The starting design is a 94-residue minibinder that lays its first helix across a cupin type-1 domain-containing protein from Microvirga. All structures and binding effects described here are computed rather than measured.

Target sequence: MAQAKGYGDPHGYNAPLGTDTYVFRSNGIVPNSSLPLIVRRGAIPPSQDDPTKAFKATFAKNGWTNAWLDSIHDYHHYHPNTHEVLGIVSGSGQIRFGGEDGDLVSVTMGDVVVVPAGVAHALINASDDFAVVGAYPNGSDYDTVRDDPKALASSQQRIAQVPLPDSDPVDGANGPLTKLWT

Starting design: MVRKLSDREAIRLISAGRRAYREFLRRRGLSPSDARFDPSELDFSGEDDLSDQEKEILREWMAKAYFRFKAEEEAGALSEEGLEKLRRYRRYVE

The predicted pose of the binder on its target:
């Protein structure tokens, strides 16, 4: 199953309200991950005057740095060497996760998406003012790989080397990531 | 530095780039996965609120991102052309 709604798991963990999870298997083209994508609805209040400040500060406090402000590519791509957090700082959009046969996820300003290494994503629709902040555990640099079957095996090897972060980018050491990424 | 932008200015430029890219694809009948366009062919004529300098900054941003990504894509496919493009890109920006 590529998708699961955020409510208590069978082992007793209850995610914060507005938390959605999705698991995407490899489809022979993109590797995806056994780790769940974590979507946090309205996790960081928007600011019109300084749209990135709260996102960057929250992520950096929790060890997710090397931040950028931009859009998301409209072609399917993934990062095989690092996990990624995306904060929606402006506007709204629809991102397809998991490759061409994956799920279309609607996001809006205030939402945060934690993307496991290897999970493909592509921006399908966006409002004119759509923008995101991206950041990485320990400020990792990142490689970008497109949906190319020739890269699948080497990407899977790289993904297996990526360590689990110590901290959830929104809630820190006791947040959803540290409970759901096992 | 003359080229540092506020977040709001950057979001305006990101928005303008997305509009130009979407319009280029639409006019040419291209899918989002077709990355053969030359960023210098993007049309910003409808962006009346952007100065000529802002338009040039945006072309440079889109060109750098495009060439880096194409070079990495071809290098990941292990082609000699892709490896050479990546080496040229690295020399160009560093």
């Amino acid at each position: 199953m590529a998708q699961a709604k955020g409510y208590g798991d069978p082992h007793g963990y209850n995610a914060p309200l507005g938390t959605d999870t999705y698991v995407f298997r490899s489809n022979g083209i993109v590797p995806n991950s056994s780790l769940p994508l974590i979507v946090r609805r309205g996790a960081i209040p928007p600011s019109q005057d300084d749209p990135t400040k709260a996102f960057k500060a929250t992520f950096a406090k929790n060890g997710w740095t090397n931040a950028w402000l931009d859009s998301i590519h409209d072609y399917h791509h993934y990062h095989p060497n690092t996990h990624e957090v995306l904060g929606i700082v402006s506007g709204s959009g629809q991102i397809r996760f998991g490759g061409e046969d994956g799920d279309l996820v609607s996001v809006t300003m205030g939402d945060v998406v934690v993307v496991p290494a290897g999970v493909a994503h592509a921006l399908i629709n966006a409002s004119d003012d759509f923008a995101v902040v991206g950041a990485y555990p320990n400020g990792s640099d990142y490689d970008t790989v497109r949906d190319d079957p020739k890269a699948l095996a080497s990407s899977q090897q790289r993904i297996a080397q990526v360590p689990l972060p110590d901290s959830d980018p929104v809630d820190g050491a006791n947040g959803p990531l540290t409970k759901l990424w096992t | 530095m003359v080229r540092k932008l506020s977040d709001r200015e950057a979001i305006r430029l990101i928005s303008a780039g997305r509009r130009a890219y979407r319009e280029f694809l639409r006019r040419r009948g291209l899918s989002p996965s077709d990355a053969r366009f030359d960023p210098s062919e993007l049309d910003f004529s409808g962006e009346d609120d952007l100065s000529d300098q802002e338009k040039e900054i945006l072309r440079e941003w889109m060109a750098k991102a495009y060439f880096r990504f194409k070079a990495e894509e071809e290098a990941g496919a292990l082609s000699e052309e892709g490896l050479e493009k990546l080496r040229r890109y690295r020399r160009y920006v560093e």

On the binder's first helix, Asp7, Ile11 and Ile14 cover a patch around target Pro51, Leu69 and Ala131, while Ser15 and Arg18 hydrogen-bond to the loop carrying target Asp128. From the second helix, Phe69 and Glu73 rest against target Arg146. Each step mutates the current lead, the best design so far. Residues are the binder's unless marked as the target's.

Problem: Which way does binding move with Arg18 to Leu and Glu73 to Asn?

Solution: Sharply downward in the prediction, with no reliable pose. Leucine cannot reproduce Arg18's hydrogen bonds to target Ser71 and the nearby loop backbone, a plausible cost, though Glu73's replacement may also matter.

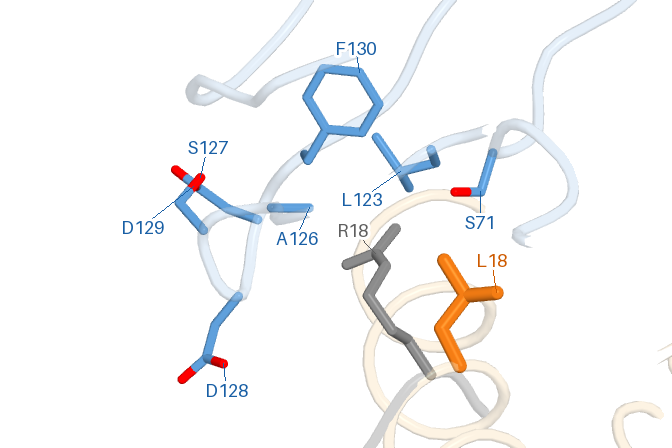
Arg18 to Leu, overlaid on the earlier pose, with the old side chain gray, the new one orange and target residues, including Ser71 and Asp128, blue. Each close-up shows one of several predicted models, with close polar atoms joined by dashes; the text goes by what most predictions agree on, which may be fewer bonds.

Problem: Would Ile11 to Arg with Phe69 to Tyr bind more weakly or more strongly?

Solution: Far more weakly, by prediction, and no convincing complex forms. Arginine probably fits poorly where Ile11 meets nonpolar target Pro51 and Ala131. The tyrosine's share is unknown.

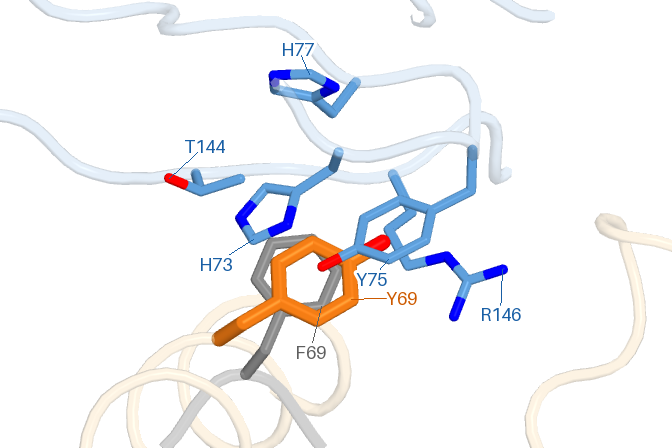
Phe69 to Tyr, overlaid on the earlier pose near target Tyr75, Thr144 and Arg146.

Problem: Do Ser33 to Val and Glu73 to Trp compromise binding?

Solution: Yes, predicted binding suffers badly. Ser33 only grazes target Arg146, whereas Glu73 lies against it. Tryptophan may crowd that spot, but the variant's placement is too uncertain to tell.

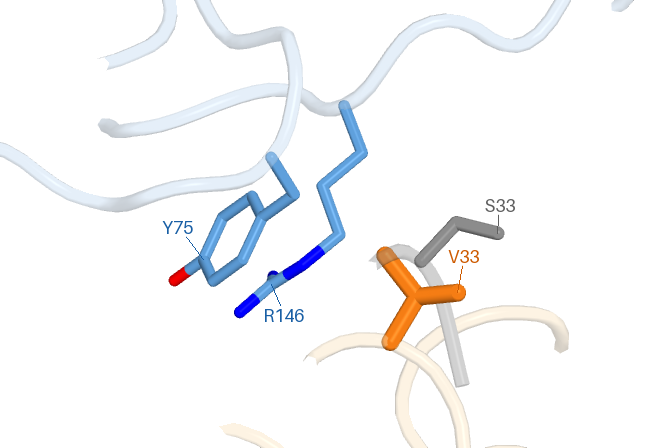
Ser33 to Val beside target Tyr75 and Arg146.

Problem: Do Ile11 to Trp and Ala35 to Tyr raise, lower or preserve binding?

Solution: They greatly lower predicted binding, leaving no dependable pose. Both add large rings, one at Ile11's nonpolar contact and one in a loop skimming target Arg146, so crowding is plausible.

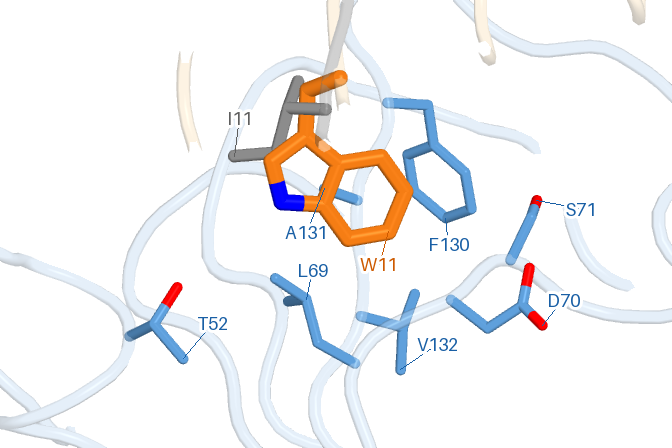
Ile11 to Trp near target Leu69 and Ala131.

Problem: Is Ser15 to His with Pro32 to Asn a favorable change?

Solution: No, it is predicted to be very unfavorable, with no clear docking position. It removes both the serine that bonds to target Asp128's backbone and the rigid proline against target Asp74. Either substitution could be responsible.

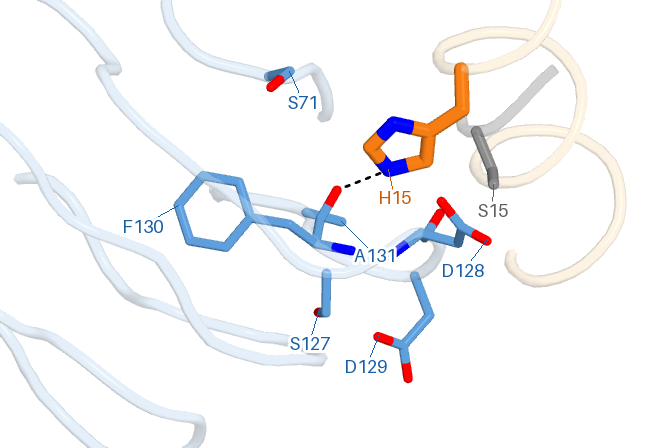
Ser15 to His beside target Asp128 and Asp129.

Problem: In which direction do Ser15 to Ala and Ala65 to Lys take binding?

Solution: Upward: predicted binding improves, and this becomes the current lead. Ala15 gives up the hydrogen bond to target Asp128, but position 65 on the second helix, previously without a steady partner, forms a salt bridge with target Asp70. That charge pairing probably outweighs the loss.

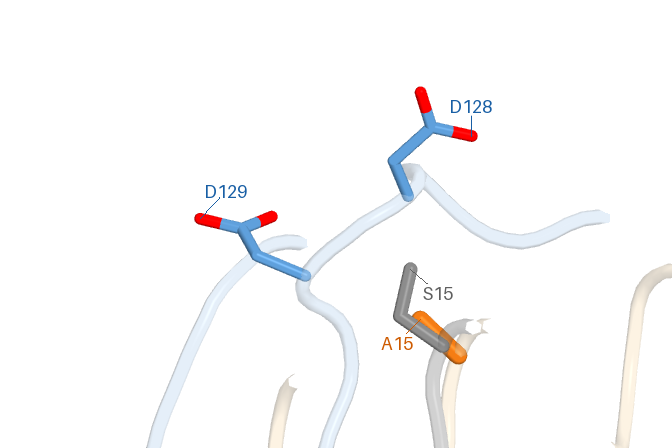
Ser15 to Ala beside target Asp128 and Asp129.

Problem: Would Trp61 to Tyr with Leu83 to Arg weaken or strengthen binding?

Solution: Strengthen it greatly, the prediction says, so both are carried forward. Unlike the tryptophan, Tyr61 settles against target Asp70 and hydrogen-bonds to it, a natural job for a hydroxyl. Position 83 has no steady contact before or after.

The binder also shifts: Arg36 pairs with target Asp147 and Lys64 bonds to target Leu69's backbone, while Phe69 leaves target Tyr75. The gain may therefore extend beyond the tyrosine.

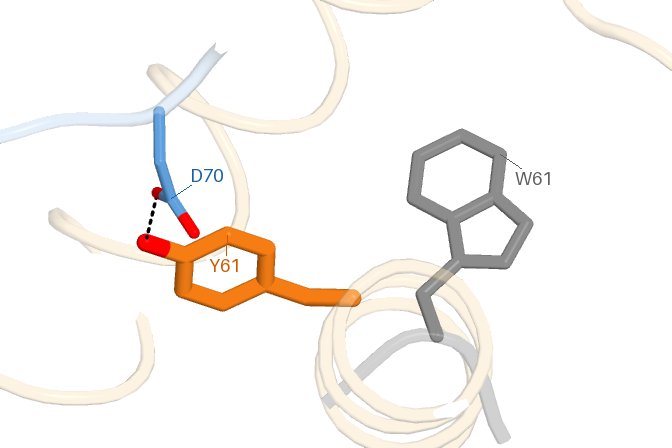
Trp61 to Tyr at target Asp70, with the earlier binder overlaid on the new pose.

Problem: Is binding compromised by Asp34 to Glu and Glu72 to Ala?

Solution: Yes, severely, as modelled. Alanine loses Glu72's hydrogen bond and packing with target Tyr142, and the binder moves, taking Ile14 off target Leu69. Position 34 has no steady contact either way, making Glu72's loss the likelier cause.

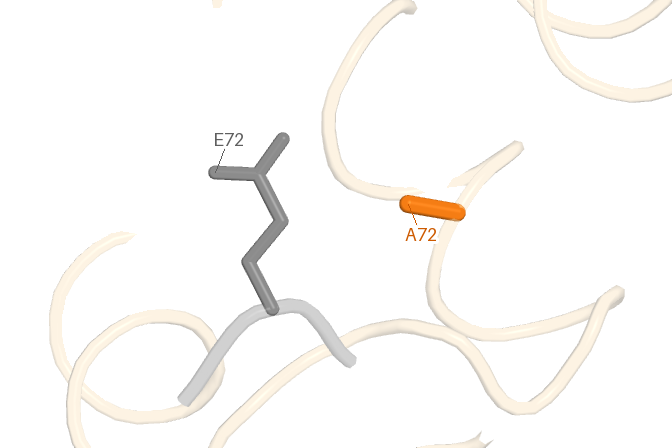
Glu72 to Ala, with the earlier binder overlaid on the new pose and no target residue close enough to show.

Problem: Does binding rise, fall or hold with Ile14 to Asp and Arg36 to His?

Solution: It is predicted to fall steeply. Ile14's packing across target Leu69, Asp70 and Ser71 gives way to a negative charge beside that same aspartate, probably repelling it. His36 loses the salt bridge to target Asp147, and Tyr61 lets go of target Asp70.

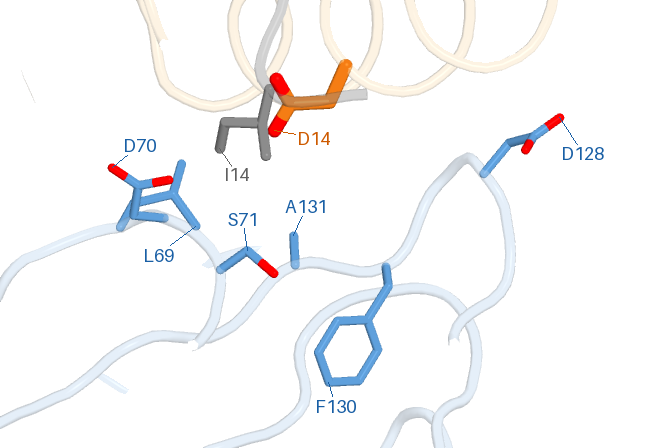
Ile14 to Asp near target Leu69, Asp70 and Ser71.

Problem: Which way do Lys64 to His and Leu78 to Gly move binding?

Solution: Downward: modelled binding deteriorates. His64 loses the bond to target Leu69's backbone, and Gly78 drops a glancing contact with target Asp141. The shifted pose gains salt bridges elsewhere, apparently too little to offset losses that include Arg68's hold on target Trp68 and Asp70.

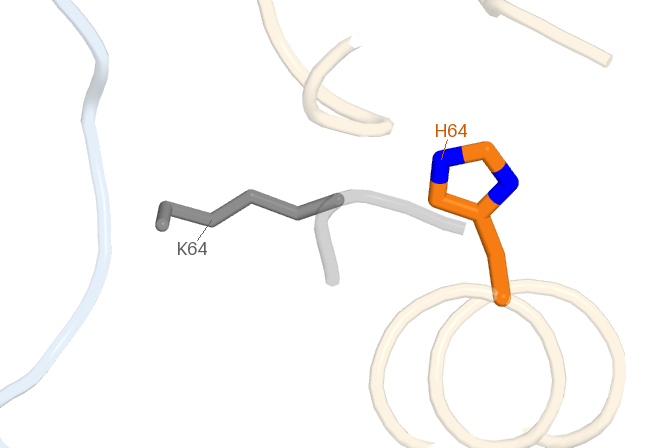
Lys64 to His, with the earlier binder overlaid on the new pose and no target residue near enough to draw.

Problem: Would Arg8 to Gln with Leu78 to Tyr make a weaker or stronger binder?

Solution: Much weaker, by prediction. Tyr78 finds target Asp148 and Ala151, but Gln8 loses arginine's bond to target Gln48's backbone. The binder shifts and salt bridges to target Asp74 and Asp147 break, probably costing more than the tyrosine adds.

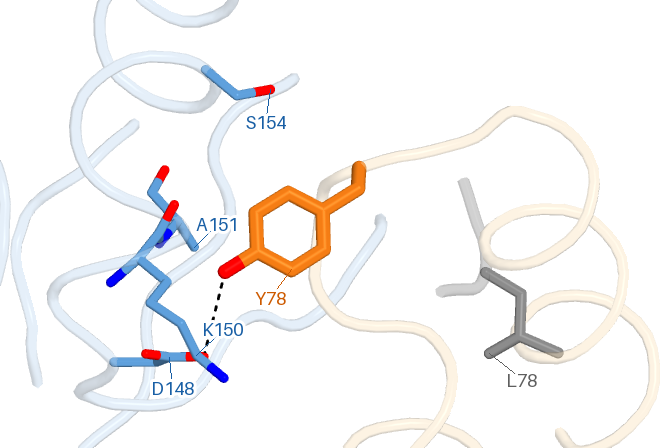
Leu78 to Tyr near target Asp148 and Ala151, with the earlier binder overlaid on the new pose.

Problem: Do Ile11 to Val and Glu72 to Met compromise binding?

Solution: Yes, the computed loss is large, and no trustworthy pose remains. Valine offers the nonpolar patch one less carbon, while methionine is a poor substitute in Glu72's hydrogen bond to target Tyr142. Both may contribute.

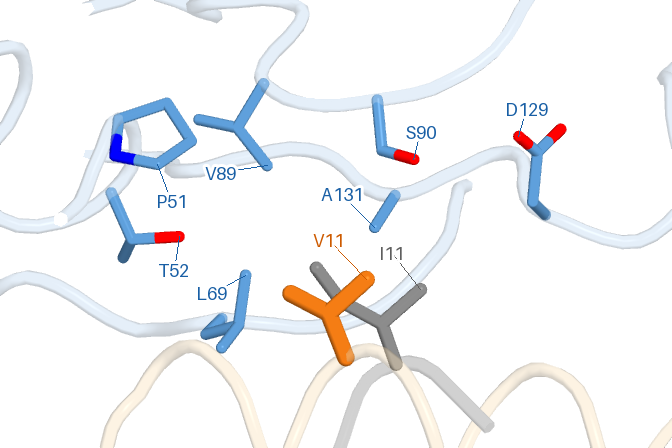
Ile11 to Val among target Pro51, Leu69, Ser90 and Ala131.

Problem: Is binding compromised by Arg18 to His and Lys64 to Tyr?

Solution: No, predicted binding strengthens, and the pair joins the current lead. Arg18 contacts target Ser71 and forms a salt bridge with target Asp74; the shorter His18 instead lies against that aspartate and hydrogen-bonds to it. Tyr64 keeps the bond to target Leu69's backbone. Meanwhile, Ala15 and Arg19 gain contacts with target Asp129 and Asp128, respectively, suggesting a closer fit along that loop.

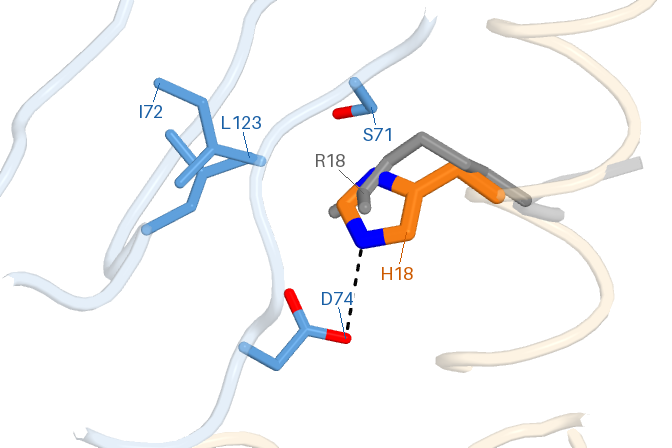
Arg18 to His near target Ser71 and Asp74.

Problem: Do His18 to Arg and Phe37 to Val raise, lower or preserve binding?

Solution: They lower it sharply in the model. Arginine bonds to target Ser71 and the loop backbone again, but the new Ala15 and Arg19 contacts disappear. Val37 also loses light contact with target Tyr75 and Arg146, so the reversal cannot take all the blame.

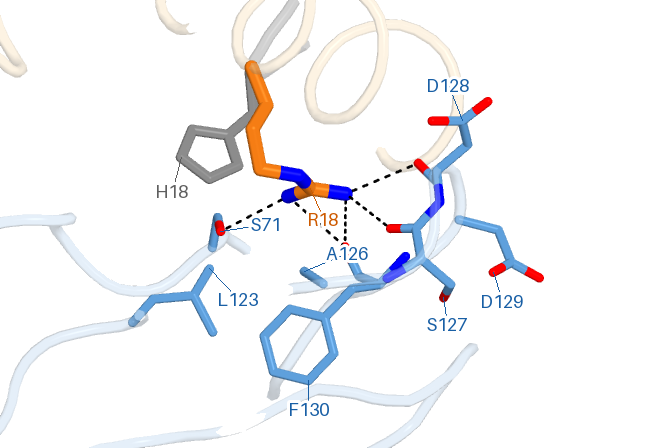
His18 to Arg near target Ser71, Asp128 and Phe130.

Problem: Is Arg19 to Lys with Ala77 to Arg favorable?

Solution: It is predicted to be about neutral, so the current lead stays. Lys19 keeps the salt bridge to target Asp128 but loses the backbone bond. Arg77 retains contact with target Asn66 and adds bonds to the backbone of target Asn138 and Gly139. These effects may cancel.

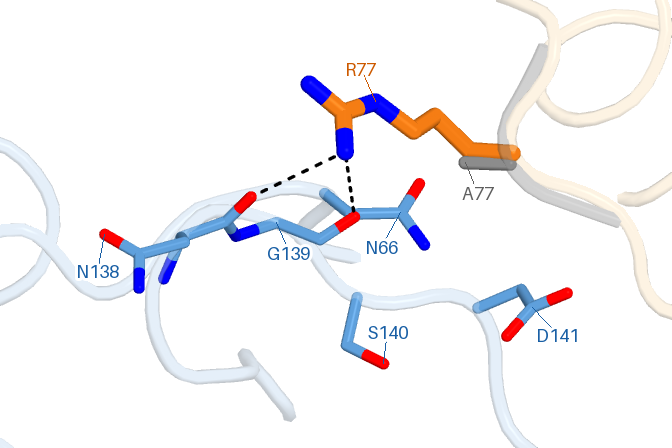
Ala77 to Arg near target Asn66, Asn138 and Gly139.

Problem: Where does binding go with Ile11 to Leu and Glu41 to Tyr?

Solution: Down, according to the prediction. Leucine still touches target Pro51 and Leu69 but misses target Ser90 and Ala131, suggesting that branching matters. Uncharged Tyr41 also forfeits the salt bridge to target Arg146.

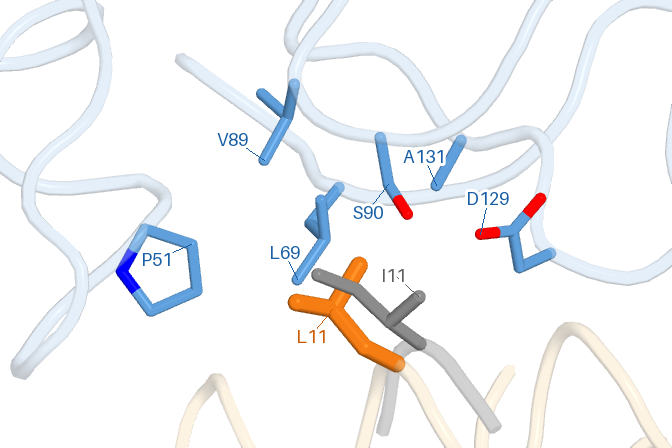
Ile11 to Leu among target Pro51, Leu69, Ser90 and Ala131.

Problem: Would Asp7 to Pro with Arg68 to Phe bind more weakly or more strongly?

Solution: Far more weakly, as computed. Proline loses the hydrogen bond to target Thr52 and may disturb the helix. In a shifted pose, Phe68 still packs against target Trp68, but cannot replace arginine's salt bridge to target Asp70 or its hydrogen bond to target Tyr142.

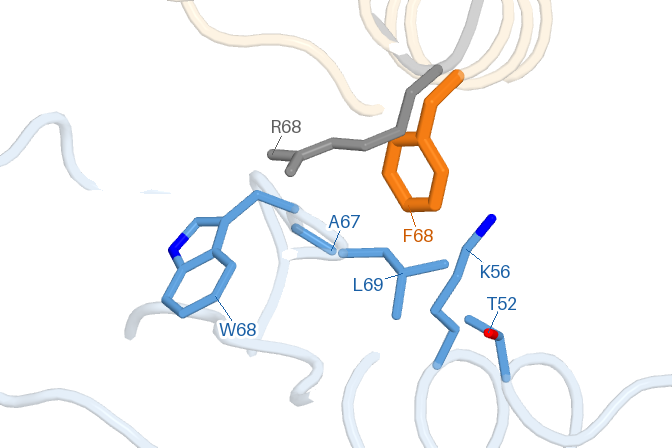
Arg68 to Phe near target Trp68 and Leu69, with the earlier binder overlaid on the new pose.

Problem: Do His18 to Met and Glu72 to Ser compromise binding?

Solution: Yes, predicted binding drops heavily. Met18 rests on target Ser71 instead of bonding to target Asp74, and Ser72 seems too short to reach target Tyr142. Two polar anchors vanish together, so their separate costs are unknown.

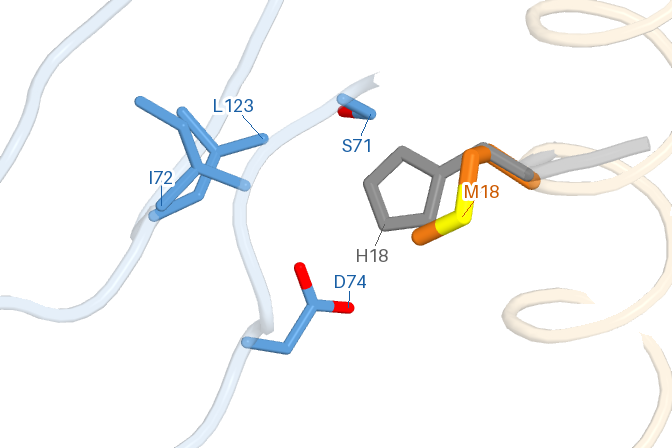
His18 to Met near target Ser71 and Asp74.

The best design overall carries Ser15 to Ala, Arg18 to His, Trp61 to Tyr, Lys64 to Tyr, Ala65 to Lys and Leu83 to Arg. It is predicted to bind far better than the start, with a confidently modelled interface.

Final design: MVRKLSDREAIRLIAAGHRAYREFLRRRGLSPSDARFDPSELDFSGEDDLSDQEKEILREYMAYKYFRFKAEEEAGALSEEGREKLRRYRRYVE

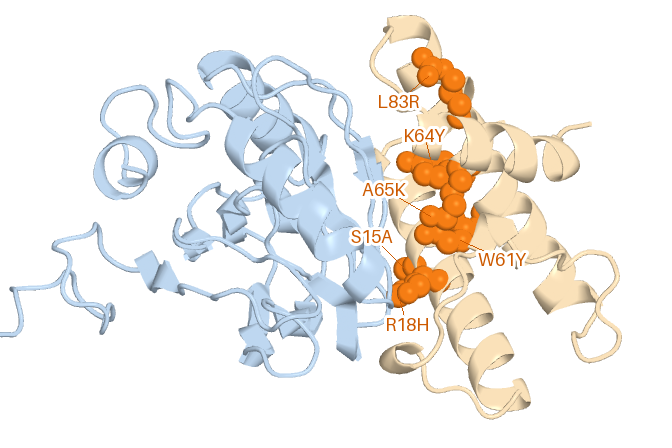
The final complex, with the target pale blue, the binder pale orange and side chains that differ from the start as orange spheres.

Against this target, the predictions favor a closely fitted nonpolar patch surrounded by polar partners. On the first helix, that means isoleucines at 11 and 14, a small residue at 15, histidine at 18 for target Asp74, and a positive charge at 19 for target Asp128. On the second, they favor Tyr61, Lys65 and Arg68 around target Asp70, a hydrogen-bond donor at 64, and Glu72 reaching target Tyr142. Arg36 and Glu41 complement target Asp147 and Arg146.

Because every step pairs two mutations, these individual preferences are inferences. The predictions argue against reshaping Ile11, putting negative charge beside target Asp70, replacing Glu72, or trading established salt bridges for aromatic bulk.